The target was arsenate reductase (glutaredoxin) from Gammaproteobacteria: MVDRTMRVEIWHRPTCSNSRGALEIILEAGIEPVIVDYVNNPPDKTRLKKAIKDAGLRVRDAIRSKEPEYQAQGLDDPTLSDDALLQAMVRTPKLINRPFVFTAKGTRLCRPPETVLEIL

The starting design was a 94-residue minibinder: SKEEELTRKLVLAFGYLFAGDYKKAKKLADEIKKDPEAAEMDIAPLVRYLVAIGNKRIKAGGKDKKLKKKAKRLKEFIKKRFPKYVDKKYFDDQ

The site lay mainly on two target helices. One presented Glu24, Ile25, Glu28 and Ala29, and the other Glu114, Leu117 and Glu118, with Lys105, Pro112 and Leu120 in nearby loops. The binder covered this mixture of nonpolar and acidic side chains with its fourth and fifth helices. All structures and outcomes here were computed, and none was measured at the bench. Each candidate was made from, and compared with, the best design so far, called the baseline.

The first candidate changed binder Leu46, which rested against target Leu117, to Arg. It scored far below the baseline, and the model found no reliable placement for it. A long, charged side chain probably suited this nonpolar contact poorly.

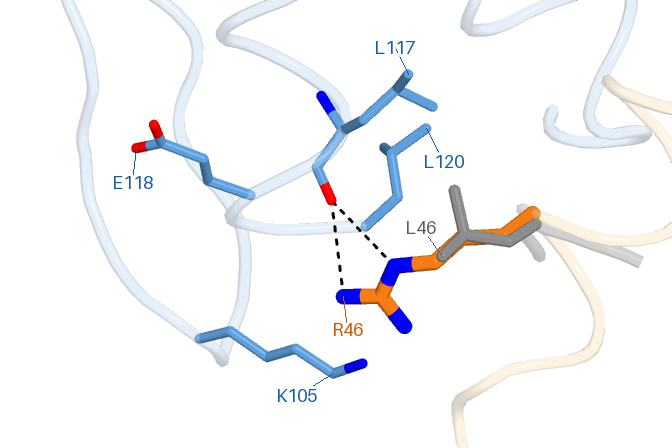
Binder Leu46 (gray) to Arg (orange), with target Lys105, Leu117, Glu118 and Leu120 in blue. In every panel, a dashed line is a polar contact in that particular model; the text counts only contacts that most of the models share.

Next came Ala52 to Val, Asp64 to Ser and Arg81 to Gln. Of these binder residues, only Ala52 had a steady partner, target Glu28. The candidate fell far below the baseline, with an uncertain binding mode. Branched valine may have crowded a close approach, although the three substitutions were not separated.

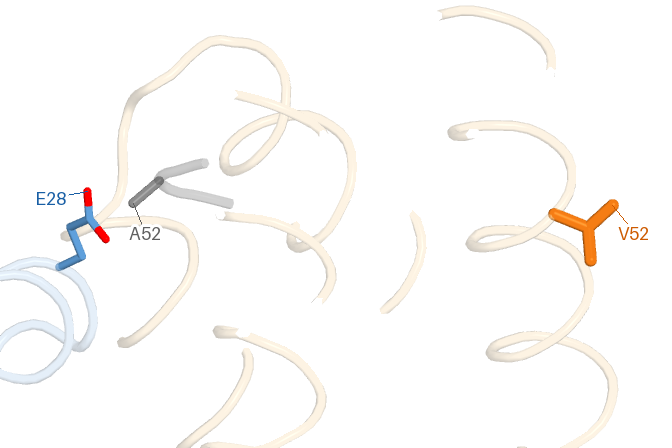
Ala52 to Val, overlaid on the baseline pose beside target Glu28.

The third candidate combined Leu46 to Pro, Arg48 to Glu and Leu74 to Tyr. The leucines had touched target Leu117 and Glu114 respectively, while Arg48 lay against target Ala29 and hydrogen-bonded to its backbone. The score was far below the baseline, and no dependable complex emerged. Proline tends to break helices, and glutamate added negative charge near an acidic surface, so either could have contributed.

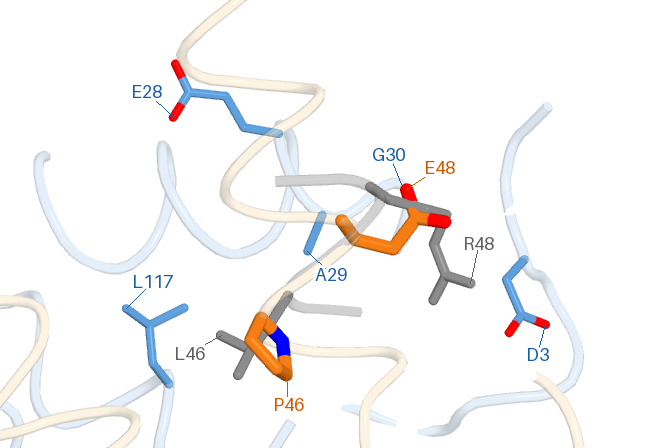
Arg48 to Glu and Leu46 to Pro, overlaid on the baseline pose near target Glu28, Ala29 and Leu117.

Lys70 to His was paired with Phe77 to Tyr. The lysine had formed a salt bridge with target Glu24, and the phenylalanine had covered target Leu117 and Glu118. This pair scored far below the baseline and could not be placed with confidence. Histidine, being shorter and mostly neutral, would replace a salt-bridging lysine poorly, but the tyrosine could also have been responsible.

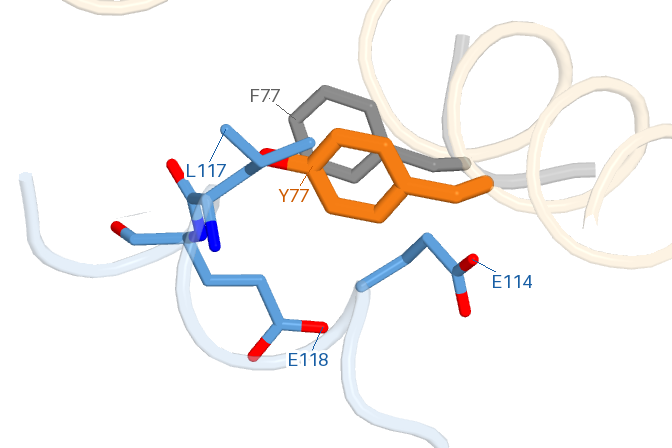
Phe77 to Tyr, with target Glu114, Leu117 and Glu118.

Another candidate carried Tyr49 to His and Arg73 to Asn. Tyr49 had spanned both target helices, touching Ile25, Glu28, Ala29 and Leu117, while Arg73 met target Pro112 and paired with target Glu114. The result came in far below the baseline, its position on the target unresolved. The smaller side chains plausibly gave up both packing and charge attraction.

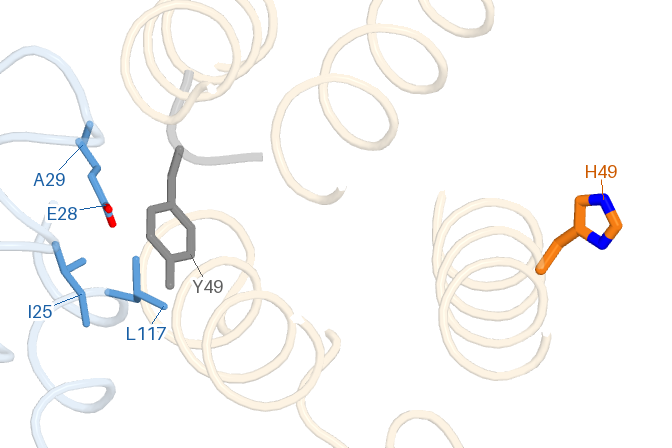
Tyr49 to His, overlaid on the baseline pose among target Ile25, Glu28, Ala29 and Leu117.

Ile53 to Tyr altered a binder residue that only grazed target Glu28. It scored above the baseline and was carried forward. The tyrosine had no lasting target contact, but binder Lys70 gained a salt bridge with target Glu114. Any benefit was therefore probably indirect, perhaps a small shift in how the helices sat.

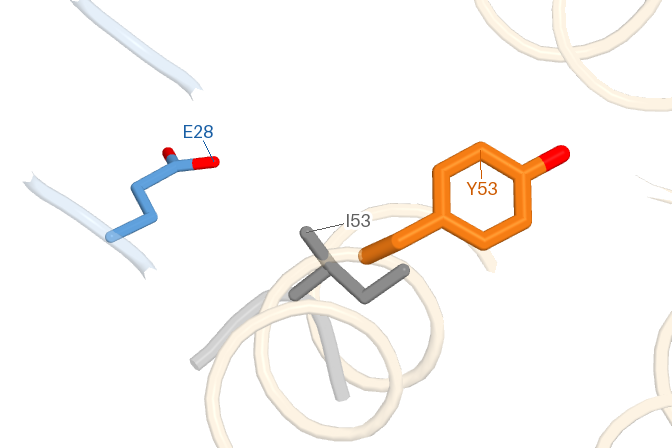
Ile53 to Tyr beside target Glu28.

Arg73 to Tyr and Phe77 to Gln then replaced the binder's partners for target Pro112 and Glu114, and for target Leu117 and Glu118, respectively. The candidate scored below the baseline. Tyr73 kept the packing but lost the salt bridge, while Gln77 touched target Glu114, Leu117 and Glu118 and hydrogen-bonded to the last. Binder Arg81 reached the backbone of target Leu117 but also approached the like charge of target Lys105. The new hydrogen bonds apparently did not repay what was lost.

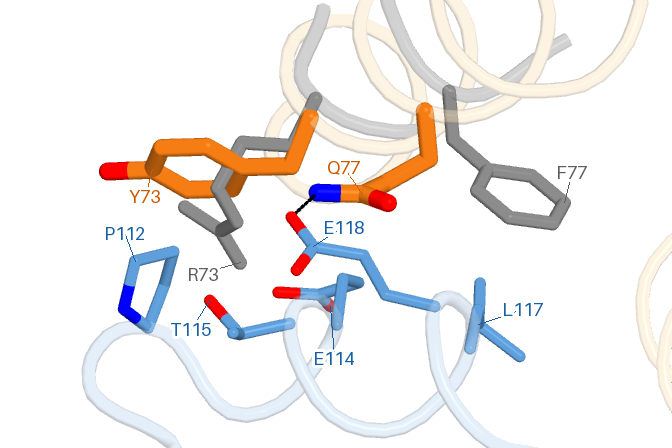
Phe77 to Gln and Arg73 to Tyr, with target Pro112, Glu114, Leu117 and Glu118.

The eighth candidate joined Arg48 to Phe, Tyr49 to Glu and Lys80 to Met. Arg48 had held target Ala29, Tyr49 had bridged the target helices, and Lys80 now only brushed target Glu118. Together they scored far below the baseline. Phe48 touched target Met1, Val2 and Ala29 without the backbone hydrogen bond, and Met80 remained peripheral. Glu49 kept only the packing against target Leu117 and sat near target Glu28 and Glu114, making repulsion and lost packing likely contributors.

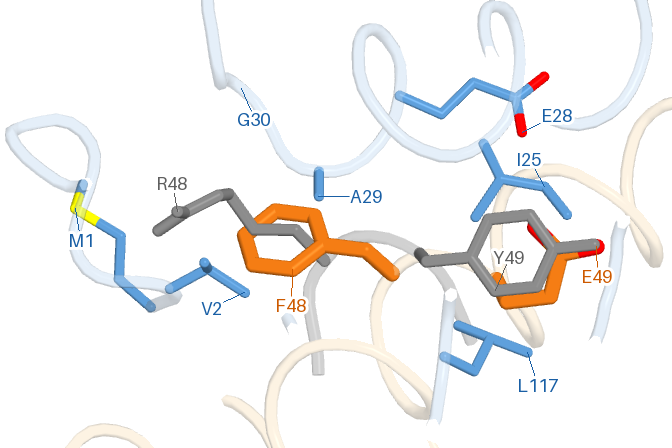
Arg48 to Phe and Tyr49 to Glu, with target Met1, Val2, Ile25, Glu28, Ala29 and Leu117.

Phe77 to Tyr was then tried alone, on the ring that covered target Leu117 and Glu118. The score dropped far below the baseline. Tyrosine retained both contacts and added a hydrogen bond to the backbone of target Leu117, but binder Tyr49 lost target Ala29, and binder Arg81 neared target Lys105. Accommodating the hydroxyl may have shifted the binder, though these modest changes hardly explained so large a fall.

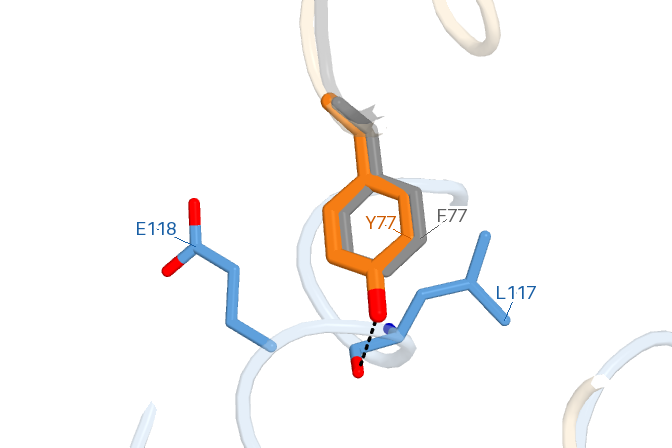
Phe77 to Tyr against target Leu117 and Glu118.

Glu40 to Phe, Arg48 to Tyr and Phe77 to Leu followed. Glu40 had no regular partner, Arg48 bonded to target Ala29, and Phe77 lay over target Leu117 and Glu118. This combination scored below the baseline. Phe40 reached target Asp3, Tyr48 touched target Val2 and Ala29 but lost the hydrogen bond, and Leu77 kept the ring's partners. Binder Arg81 gained bonds to the target backbone, while binder Leu74 left target Glu114. Extra contact at the rim seemed insufficient, although no single substitution could be blamed.

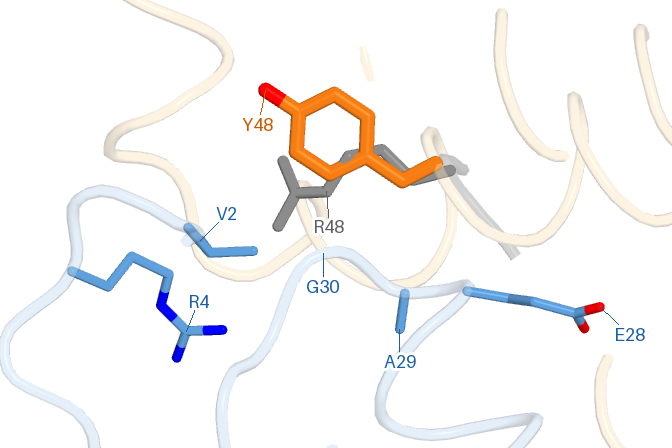
Arg48 to Tyr, with target Val2, Arg4, Glu28, Ala29 and Gly30.

Ala39 to Ile changed a position in the binder's third helix with no persistent target contact. It scored below the baseline. Isoleucine found no partner either, and binder Leu74 lost its contact with target Glu114. The interface offered no clear explanation.

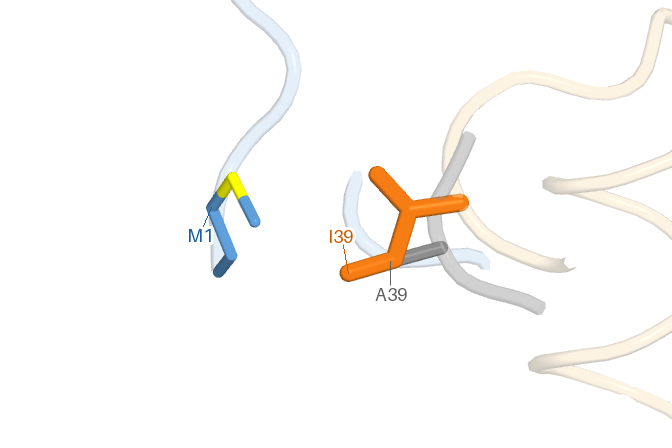
Ala39 to Ile, with target Met1.

The twelfth candidate combined Leu17 to Tyr with Tyr53 to Ile, at two positions that were not engaging the target. It scored above the baseline and replaced it. Tyr17 made no steady contact, the restored Ile53 skimmed target Glu28, and binder Lys70 and Leu74 lost their respective salt bridge and packing with target Glu114. Because this sequence differed from the start only at position 17, the net gain belonged to Tyr17, possibly acting through the binder's own fold.

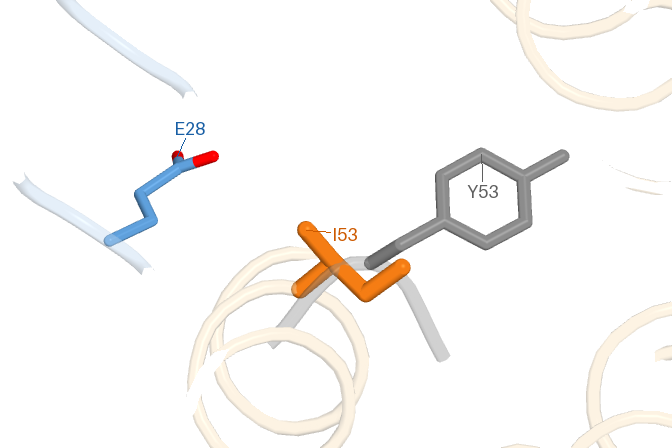
Tyr53 to Ile beside target Glu28.

Leu74 to Val shortened a binder side chain that by then made only glancing contact with target Glu114 and Leu117. The candidate ended below the baseline. Valine had no stable hold on the target, suggesting that it fell short of the surface in this setting.

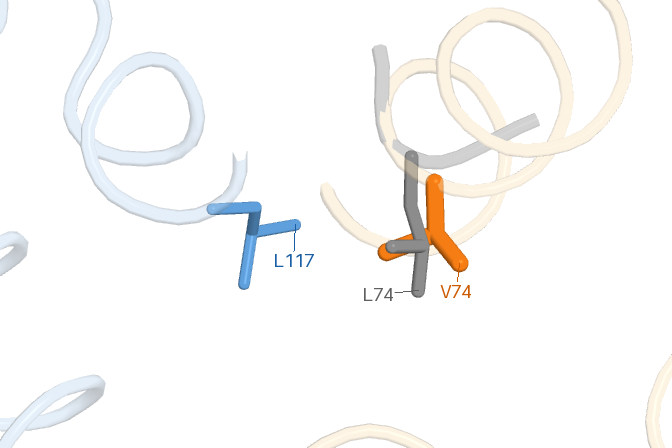
Leu74 to Val near target Leu117.

Glu76 to Asp trimmed a residue of the binder's fifth helix that had no consistent target partner. Its score was below the baseline. Aspartate also made no contact, but elsewhere binder Pro45 moved from target Leu120 to Ile31, and binder Lys56 lost its salt bridge with target Glu24, despite added contacts to target Lys105 and Leu117. Aspartate favors helices less than glutamate does, which might have unsettled the scaffold.

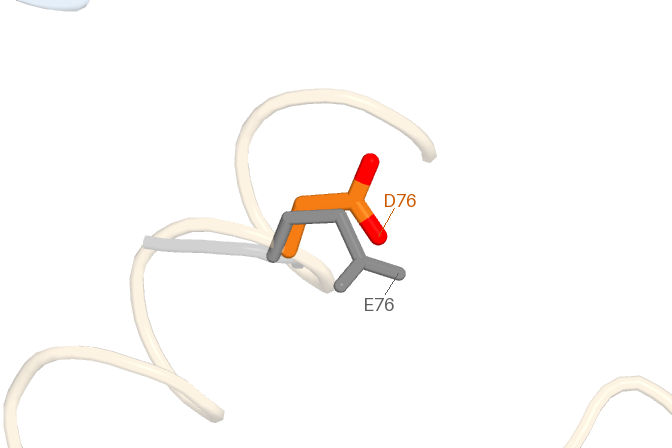
Glu76 to Asp, with no target residue close enough to draw.

Lys34 to Asn, Arg48 to Asn and Leu74 to Val came together. Lys34 had no steady contact, Arg48 bonded to the backbone of target Ala29, and Leu74 lightly touched target Glu114 and Leu117. The candidate scored above the baseline, and all three substitutions were kept. Asn48 preserved both the hydrogen bond and the packing, Val74 now sat against target Leu117, and binder Lys70 packed and formed a salt bridge with target Glu114. Since Val74 alone had lowered the score, the gain appeared to need one or both asparagines, perhaps because a compact residue at position 48 allowed closer seating.

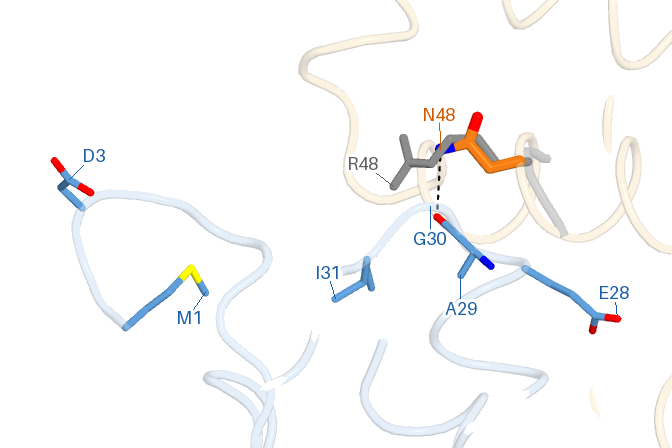
Arg48 to Asn, with target Glu28, Ala29, Gly30 and Ile31.

Tyr49 to Trp enlarged the binder ring lying among target Ile25, Glu28, Ala29 and Leu117. It scored far below the baseline. Tryptophan kept those partners and hydrogen-bonded to target Glu28, but binder Lys70 lost its salt bridge with target Glu114. The larger ring may have wedged the surfaces out of register.

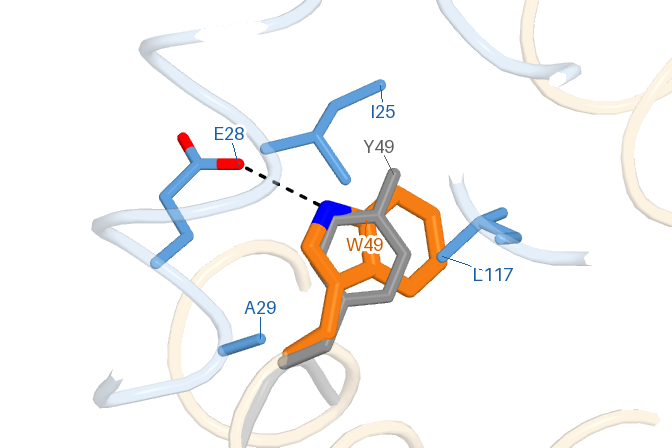
Tyr49 to Trp among target Ile25, Glu28, Ala29 and Leu117.

The best design was therefore the fifteenth candidate, carrying Leu17 to Tyr, Lys34 to Asn, Arg48 to Asn and Leu74 to Val. It scored far above the start, and its interface was predicted with confidence.

Its sequence was: SKEEELTRKLVLAFGYYFAGDYKKAKKLADEIKNDPEAAEMDIAPLVNYLVAIGNKRIKAGGKDKKLKKKAKRVKEFIKKRFPKYVDKKYFDDQ

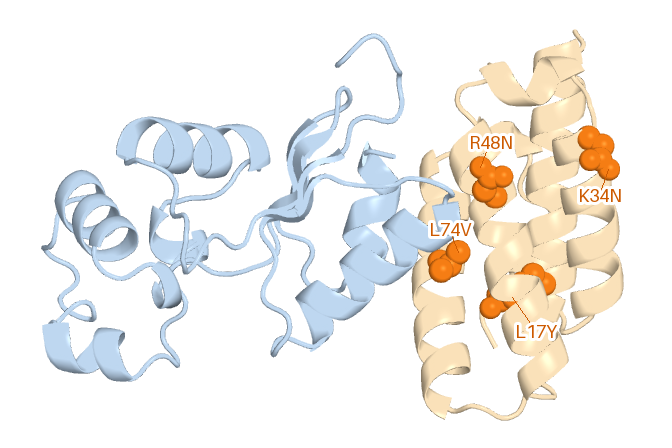
The final complex, with the target in pale blue, the binder in pale orange and side chains that differ from the start as orange spheres.

The predictions favored a binder with two closely fitted aromatic residues: Tyr49 across target Ile25, Glu28, Ala29 and Leu117, and Phe77 over target Leu117 and Glu118. Every candidate that altered either scored lower. Small nonpolar residues flanked them, with binder Pro45, Ala52 and Val74 meeting target Leu120, Glu28 and Leu117 respectively, although valine was favored only in combination. At binder position 48, the preferred designs kept a hydrogen bond to the backbone of target Ala29, using Arg or Asn.

Around this center, the favored design offered complementary charges: binder Lys56 for target Glu24 and Glu28, binder Lys70 and Arg73 for target Glu114, and binder Asp42 for target Lys105. Away from the interface, binder Tyr17 also helped. The predictions argued against arginine at binder position 46, new acidic residues facing the target's glutamates, and enlarging either aromatic anchor, even when doing so added a hydrogen bond.